# Minibinder variants against a DUF3806 domain-containing protein

The target was a DUF3806 domain-containing protein from Hymenobacteraceae.

Target sequence: MAETKDKEAIQQLYNKVLPSLAERAYKHLTDVVALFDDFRLEKVVDTWTKDKNAASENEISLENGNVSQIGLQLQLLGFQRPGANAFDLYKDLVFKLEYSSYTVGPDRTITWLEKPYYYQWSNQELEDLAVQWTEEVIDDLTRQLQSLK

Starting binder sequence: SPFNPEERERGLAIYGEILADEYAVSIENGFEPEDAKIIASVSGQRFFSRDPYLKKLSEEEREEFTKELMERMLKRYEERKRAQ

Computed backbone of the complex, before any changes:
């Protein structure tokens, strides 16, 4: 069965997979979060990038089935500790939505995974991805902290 | 895990040294000891995804290992400081 974008599967990704990943990622980041003044971990939908196939009068939304990207966005704001300059950290997890499959990675140019829309994520796969993503957050933080001045 | 004490001790020894180095840098940079310890604990989370033995530990076993790892880190830091 050849399918264009599977609207129902995309909504399941957004409503079920992304919250599970966010919850798992947060569990790995509790100590990291404590180092910053503020923390946001949110699901995001790209409503700015127009698909060449999208009608100009249609709003880009999950409900219209014309979204090209969803994901998670982490913001860690206001690292303020004696011993380092203040800084913020930002990290994305990007689900790039193609016609027959989607890819997952840290940005639009890097692919960690590719899956067909009807694929069912196991708990271990969700955990492995959450670990991979949060490990990059920890690497970025460590790199910032190893720099003097 | 309690299942393989030799691998557990290897991890504590190797990663304890690595984290003692990172802890020393944090102290030299002016972090308070409690913050330096938290930063080292965060850095050590990477070992659980990269080390063949540590990646198999349950969540509870990882917490127990981390507690002992922090104790080992501080012990190694103090020993190195006295040797200077």
């Amino acid at each position: 069965m050849a399918e264009t974008k599977d609207k129902e599967a995309i909504q399941q990704l957004y409503n079920k997979v992304l919250p599970s990943l966010a919850e798992r990622a947060y569990k790995h980041l509790t100590d990291v979060v404590a180092l910053f003044d503020d923390f946001r971990l949110e699901k995001v939908v790209d409503t700015w990038t127009k698909d060449k196939n999208a009608a100009s009068e249609n709003e880009i939304s999950l409900e219209n089935g014309n979204v090209s990207q969803i994901g998670l966005q982490l913001q860690l704001l206001g690292f303020q500790r004696p011993g380092a300059n203040a800084f913020d950290l930002y990290k994305d997890l990007v689900f790039k939505l193609e016609y027959s499959s989607y890819t997952v990675g840290p940005d639009r140019t890097i692919t960690w995974l590719e899956k067909p829309y009807y694929y069912q994520w196991s708990n271990q796969e969700l955990e492995d991805l959450a670990v991979q993503w949060t490990e990059e957050v920890i690497d970025d933080l460590t790199r910032q902290l190893q720099s003097l001045k | 895990s309690p299942f393989n004490p030799e691998e557990r001790e290897r991890g504590l020894a190797i990663y304890g040294e690595i984290l003692a180095d990172e802890y020393a840098v944090s102290i030299e940079n002016g972090f308070e000891p409690e913050d330096a310890k938290i930063i080292a604990s965060v850095s050590g989370q990477r070992f659980f995804s990269r080390d063949p033995y540590l990646k198999k530990l349950s969540e509870e076993e990882r917490e127990e290992f981390t507690k002992e790892l922090m104790e080992r880190m501080l012990k190694r830091y103090e020993e190195r400081k006295r040797a200077q």

All structures and binding effects here were predicted by a model, so experiments might show something different.

## 1. Glutamate in place of Asn29, methionine in place of Val42

Predicted binding with glutamate in place of Asn29 and methionine in place of Val42 was far worse than that of the starting binder. Val42, on binder helix 2, had rested against target Asp31, Val32 and Ile138, while Asn29, on helix 1, had only grazed the target. The variant could not be placed on the target with confidence. Methionine may have been too long for the site, but the two mutations were not tested apart. The starting binder remained the parent sequence, the base for the next variant.

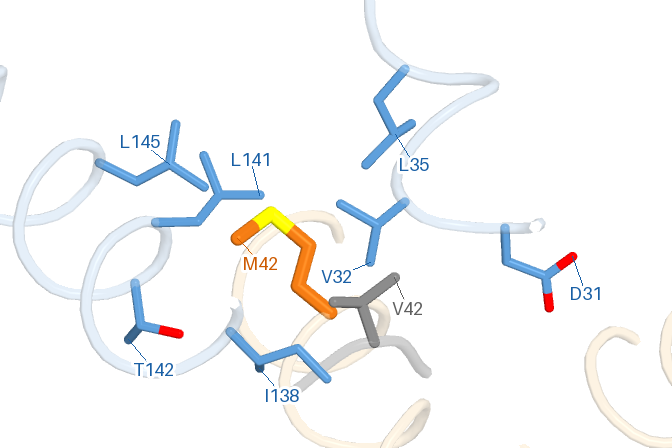
Methionine (orange) in place of binder Val42 (gray), with target residues including Asp31, Val32, Leu35 and Ile138 in blue. These views use one predicted model apiece and draw its polar contacts as dashes; the text follows the consensus of the predictions, so the two can differ.

## 2. Valine in place of Arg50

When valine was introduced in place of Arg50, the prediction was much looser binding. On binder helix 2, Arg50 had formed salt bridges with target Glu135 and Asp139. No reliable complex emerged for the variant, plausibly because a short, uncharged side chain could not pair with those acids. Arg50 was retained.

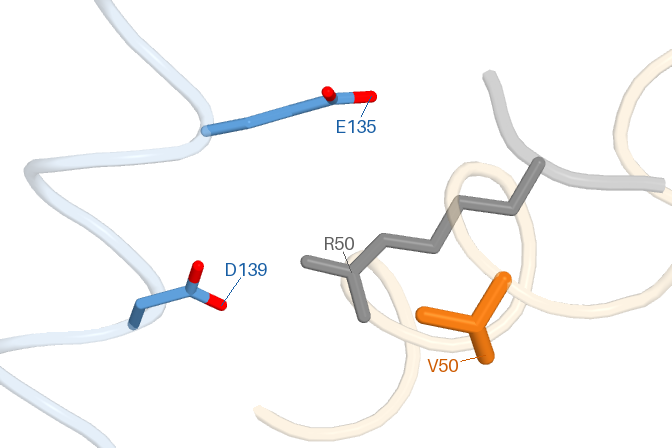
Valine in place of binder Arg50, beside target Glu135 and Asp139.

## 3. Glutamine in place of Arg50

Introducing glutamine in place of Arg50 sharply decreased the binder's predicted affinity. Its position on the target was again uncertain. Glutamine offered length and hydrogen bonding but no charge, which suggested that target Glu135 and Asp139 needed a positive partner. The parent sequence was unchanged.

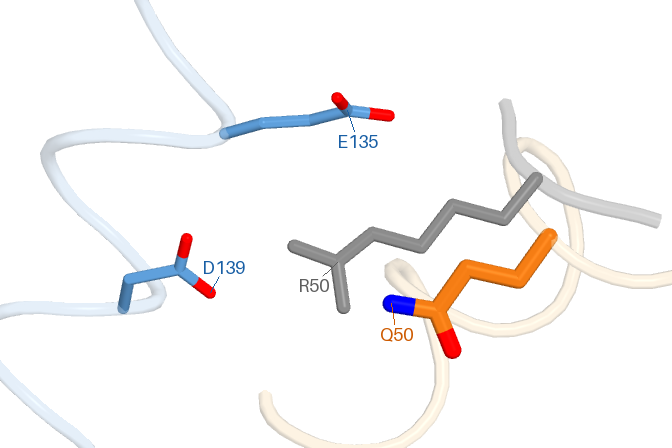
Glutamine in place of binder Arg50, beside target Glu135 and Asp139.

## 4. Tryptophan in place of Arg46

Tryptophan in place of Arg46 was predicted to make a far poorer binder than the parent sequence. Arg46, on binder helix 2, had lain against target Ile138 and formed a salt bridge with target Asp139. The variant had no dependable bound structure. Loss of the charge or the bulk of a rigid ring could have been responsible, and the mutation was dropped.

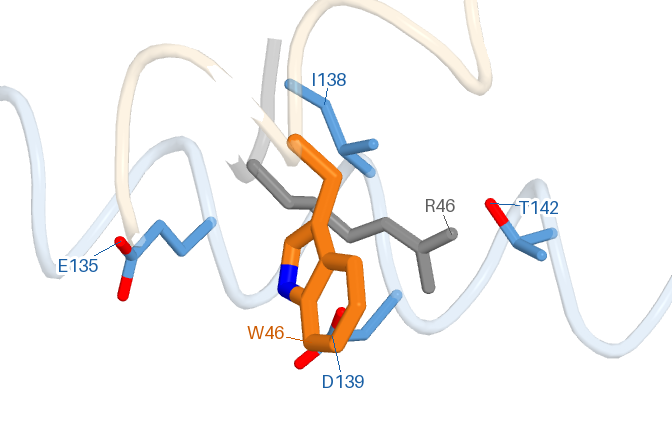
Tryptophan in place of binder Arg46, with target Glu135, Ile138, Asp139 and Thr142.

## 5. Glutamine in place of Glu22

Computed binding with glutamine in place of Glu22 was worse than that of the parent sequence. Glu22, on binder helix 1, had made only marginal contact with target Gln146. The mutation removed a negative charge with little change in shape, yet left the binder's placement uncertain. The contacts did not explain this result. Glu22 stayed.

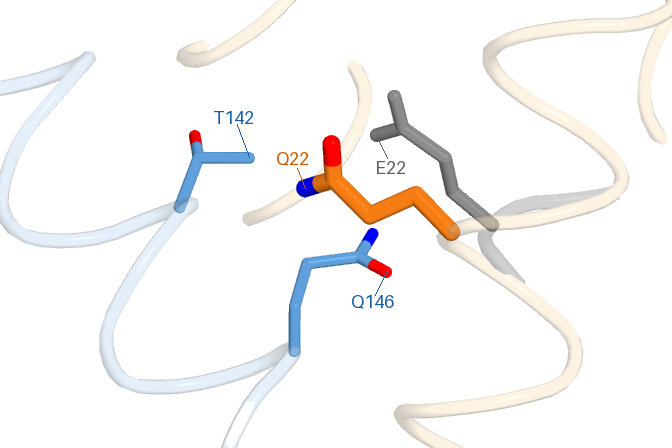
Glutamine in place of binder Glu22, near target Thr142 and Gln146.

## 6. Asparagine in place of Gln45, glutamate in place of Arg50

With asparagine in place of Gln45 and glutamate in place of Arg50, the model gave much looser binding. Gln45, on binder helix 2, had hydrogen-bonded to the backbone of target His28 and leaned on target Ile138. No trustworthy complex was obtained. Asparagine may have been too short to reach that backbone, and glutamate was probably repelled by target Glu135 and Asp139. Neither mutation was kept.

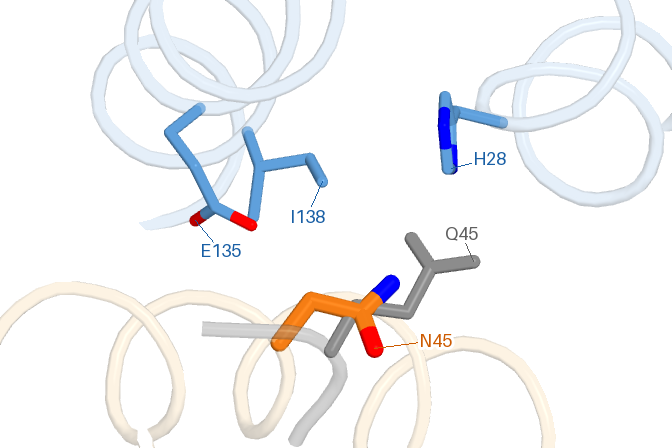
Asparagine in place of binder Gln45, with target His28, Glu135 and Ile138.

## 7. Arginine in place of Asp35, leucine in place of Ile38

Introducing arginine in place of Asp35 and leucine in place of Ile38, both on binder helix 2, greatly increased predicted affinity. Asp35 had formed a salt bridge with target Arg81. The new arginine instead hydrogen-bonded to the backbone of target Leu35 and Gln80 and lay against target Phe79. Binder Leu38 only brushed target Leu35, where isoleucine had made firmer contact.

Nearby, binder Ile39 gained contact with target Phe79, and binder Val42 with target Leu35. Binder Phe31 traded target Gly83 and Ala84 for Pro82. Arginine's reach and hydrogen-bond donors may have seated the helix better, although its share of the gain was not isolated. The variant became the parent sequence.

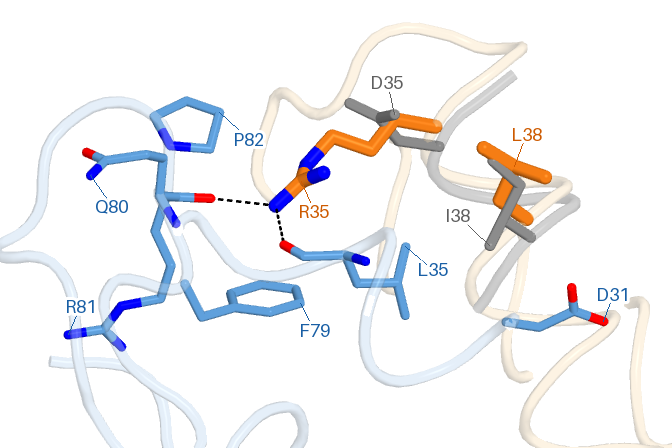
Arginine in place of binder Asp35 and leucine in place of Ile38, with target residues including Leu35, Phe79, Gln80 and Arg81.

## 8. Tryptophan in place of Asn29

Tryptophan in place of Asn29 made a poorer binder than the parent sequence, according to the prediction. Asn29 had lightly touched target Pro82, Leu145 and Leu148. The tryptophan settled against target Leu148, but binder Arg35 lost its contact with target Phe79. The large ring may have disturbed the neighboring fit, and it was not carried forward.

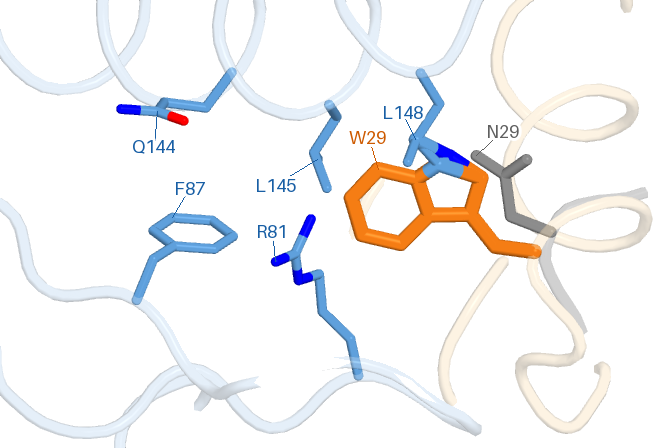
Tryptophan in place of binder Asn29, with target residues including Arg81, Leu145 and Leu148.

## 9. Methionine in place of Ser43, arginine in place of Gln45

Predicted binding with methionine in place of Ser43 and arginine in place of Gln45 was better than that of the parent sequence. Ser43, on binder helix 2, had scarcely reached the target, whereas methionine packed against target Thr142 and Leu145. Binder Arg45 preserved the hydrogen bond to the target His28 backbone and the contact with Ile138, and added packing and a salt bridge with target Asp31.

Elsewhere, binder Glu22 gained a hydrogen bond to target Gln146, and binder Arg46 shifted from target Ile138 to Thr142. Binder Arg35 and Val42 lost contact with target Phe79 and Ile138, respectively. Both the added nonpolar surface and the new charge pair could have helped. The two mutations entered the parent sequence together.

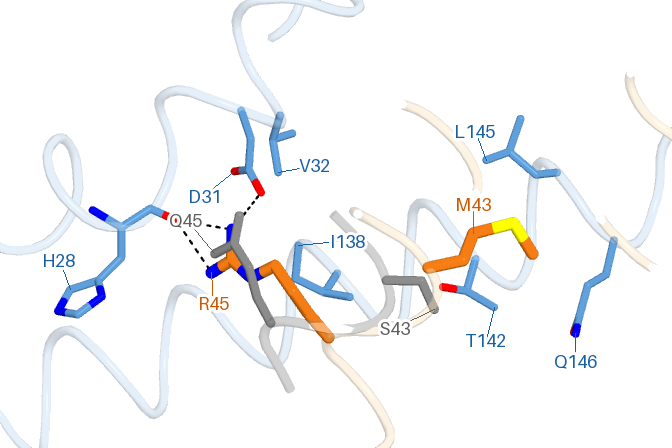
Methionine in place of binder Ser43 and arginine in place of Gln45, with target residues including His28, Asp31, Thr142 and Leu145.

## 10. Threonine in place of Phe31, leucine in place of Val42

When threonine was put in place of Phe31 and leucine in place of Val42, modelled binding became much looser. From a binder loop, Phe31 had nestled against target Phe79, Arg81 and Pro82, while threonine just grazed Pro82. Binder Leu42 kept valine's contacts and added target Val32, but binder Arg45 lost its salt bridge with target Asp31. Removing the aromatic ring was probably costly, and leucine may also have crowded the area around that aspartate. Both mutations were discarded.

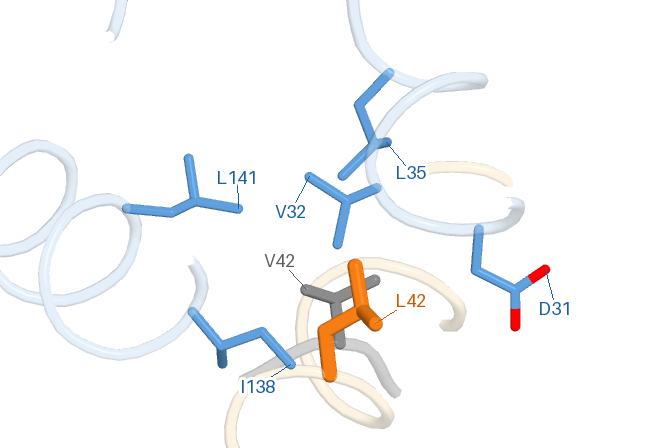
Leucine in place of binder Val42, with target residues including Asp31, Val32 and Leu35.

## 11. Leucine in place of Ser26, phenylalanine in place of Met43

Introducing leucine in place of Ser26 and phenylalanine in place of Met43 decreased computed affinity. Ser26, on binder helix 1, had made no consistent contact, and leucine lightly touched target Leu148. Phenylalanine met target Thr142 and Leu145, as methionine had. Binder Val42 regained target Ile138, while binder Leu38 lost its packing with target Leu35. These small shifts did not show which mutation was responsible, and the parent sequence stood.

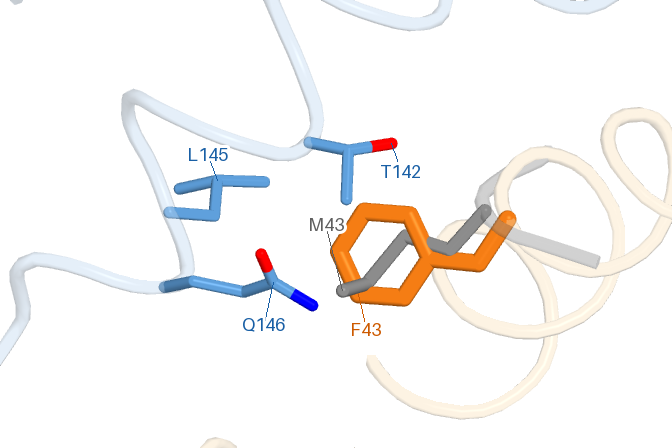
Phenylalanine in place of binder Met43, with target Thr142, Leu145 and Gln146.

## 12. Leucine in place of Ser26

Leucine in place of Ser26, on its own, was predicted to make a better binder than the parent sequence. The leucine only skimmed target Leu145 and Leu148, but neighboring binder Val25 now rested on Leu148. Binder Leu38 again lost its packing with target Leu35. A more hydrophobic face on helix 1 probably suited target Leu145 and Leu148.

The comparison also identified phenylalanine as the harmful mutation in variant 11, perhaps because a rigid ring fitted less well than flexible methionine. Leu26 joined the parent sequence.

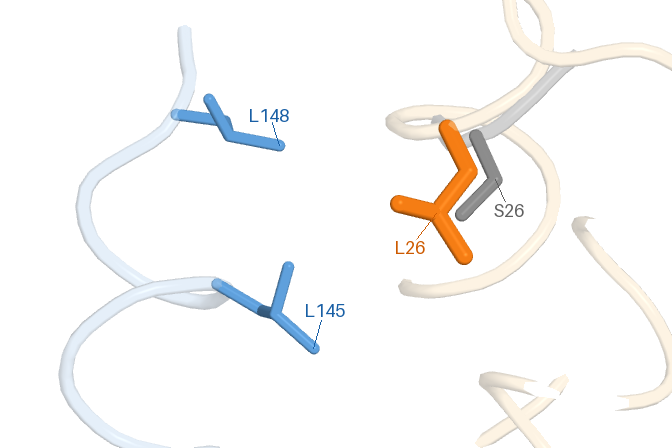
Leucine in place of binder Ser26, near target Leu145 and Leu148.

## 13. Tyrosine in place of Met43, histidine in place of Arg45

Modelled binding with tyrosine in place of Met43 and histidine in place of Arg45 was far worse than that of the parent sequence. Tyrosine still contacted target Thr142 and Leu145. Histidine hydrogen-bonded to target Asp31, but the salt bridge and the bond to the target His28 backbone were gone. Being shorter and mostly neutral, histidine probably could not do both of arginine's jobs, and a ring at binder position 43 may have added to the cost. Neither mutation was retained.

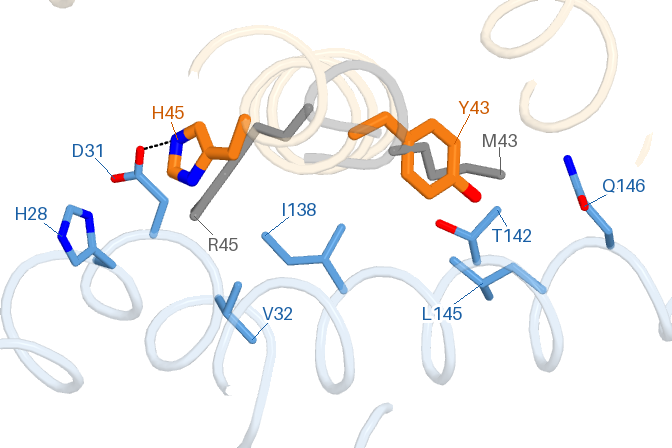
Tyrosine in place of binder Met43 and histidine in place of Arg45, with target residues including His28, Asp31, Thr142 and Leu145.

## 14. Methionine in place of Arg45, serine in place of Arg46

With methionine in place of Arg45 and serine in place of Arg46, much looser binding was predicted. Methionine stayed against target Ile138 but made none of arginine's polar links to target His28 and Asp31. Serine found no lasting partner, whereas binder Arg46 had rested on target Thr142. Removing positive charges near an acidic surface probably hurt, though the two effects could not be separated. Both arginines were kept.

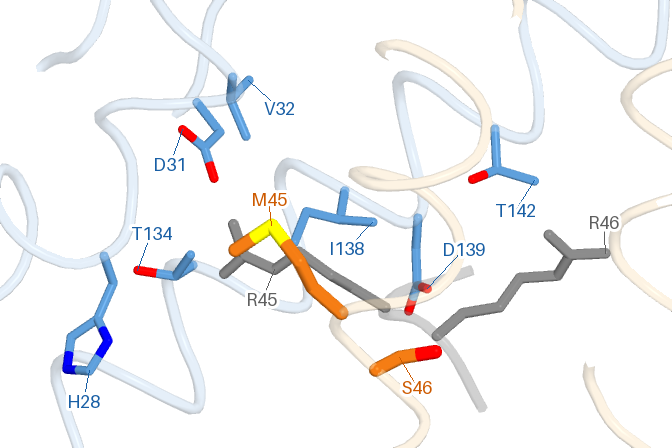
Methionine in place of binder Arg45 and serine in place of Arg46, with target residues including His28, Asp31, Ile138 and Thr142.

## 15. Tryptophan in place of Ile39

Introducing tryptophan in place of Ile39 greatly decreased predicted affinity. Ile39, on binder helix 2, had sat among target Leu35, Phe79 and Leu145. Tryptophan kept those contacts and reached target Gln144. However, binder Glu22 lost its hydrogen bond to target Gln146, and binder Ser49 lost contact with target Glu135. The bulky ring may have shifted the binder enough to weaken other parts of the interface. Ile39 was retained.

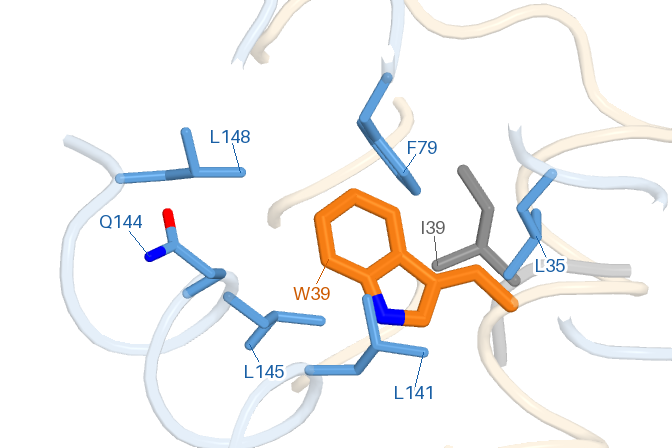
Tryptophan in place of binder Ile39, with target residues including Leu35, Phe79, Gln144 and Leu145.

## 16. Glutamine in place of Ile39, serine in place of Met43

Glutamine in place of Ile39 with serine in place of Met43 was computed to give a far poorer binder than the parent sequence. Glutamine lost target Phe79 and lay among target Leu35, Leu141 and Leu145, nonpolar surroundings for an amide. Serine hardly reached target Ile138 and Thr142 and gave up Leu145. Together they probably weakened hydrophobic packing, and neither was carried forward.

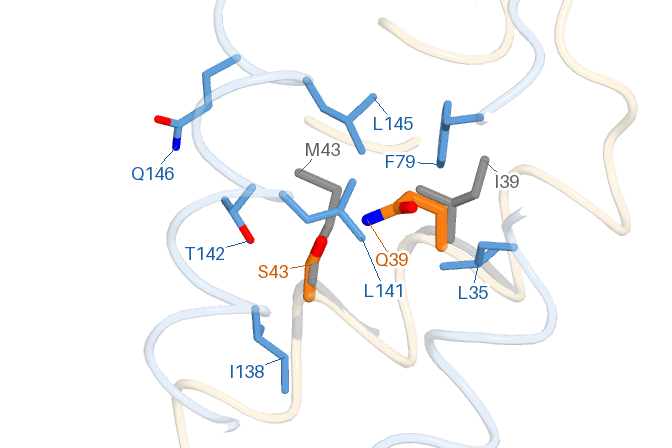
Glutamine in place of binder Ile39 and serine in place of Met43, with target residues including Leu35, Phe79, Thr142 and Leu145.

## Final design

Variant 12 was the best overall, with a confidently modelled interface and far better predicted binding than the starting binder. It differed from the start by carrying Leu26, Arg35, Leu38, Met43 and Arg45.

Final binder sequence: SPFNPEERERGLAIYGEILADEYAVLIENGFEPERAKLIASVMGRRFFSRDPYLKKLSEEEREEFTKELMERMLKRYEERKRAQ

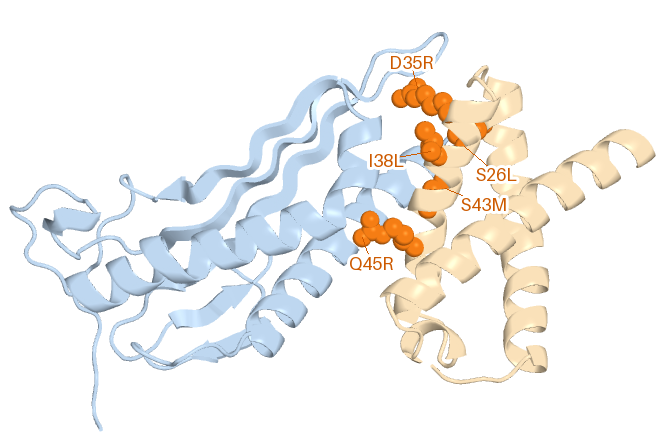
The final complex, with the target in pale blue, the binder in pale orange and side chains that differ from the start as orange spheres.

## What the predictions favored

The predictions favored a binder whose helix 2 covered the target's nonpolar surface with moderately sized hydrophobic side chains: Ile39 against target Leu35, Phe79 and Leu145, Val42 against target Leu35, and flexible Met43 against target Thr142 and Leu145. Binder Phe31 extended this cover with an aromatic ring at target Phe79, Arg81 and Pro82, while binder Val25 and Leu26 offered aliphatic groups near target Leu148.

Around that center, long, positively charged side chains were preferred. Binder Arg35 reached the target backbone at Leu35 and Gln80, Arg45 linked target His28 and Asp31, Arg46 lay on target Thr142, and Arg50 paired with target Asp139. On helix 1, acidic Glu22 was favored over glutamine near target Gln146.

The clearest things to avoid in the binder were loss of the positive charge at position 50, tryptophan at 29, 39 or 46, and an aromatic ring at 43. Paired mutations also argued, less directly, against larger residues at 42, polar residues at 31, 39 or 43, and replacing Arg45.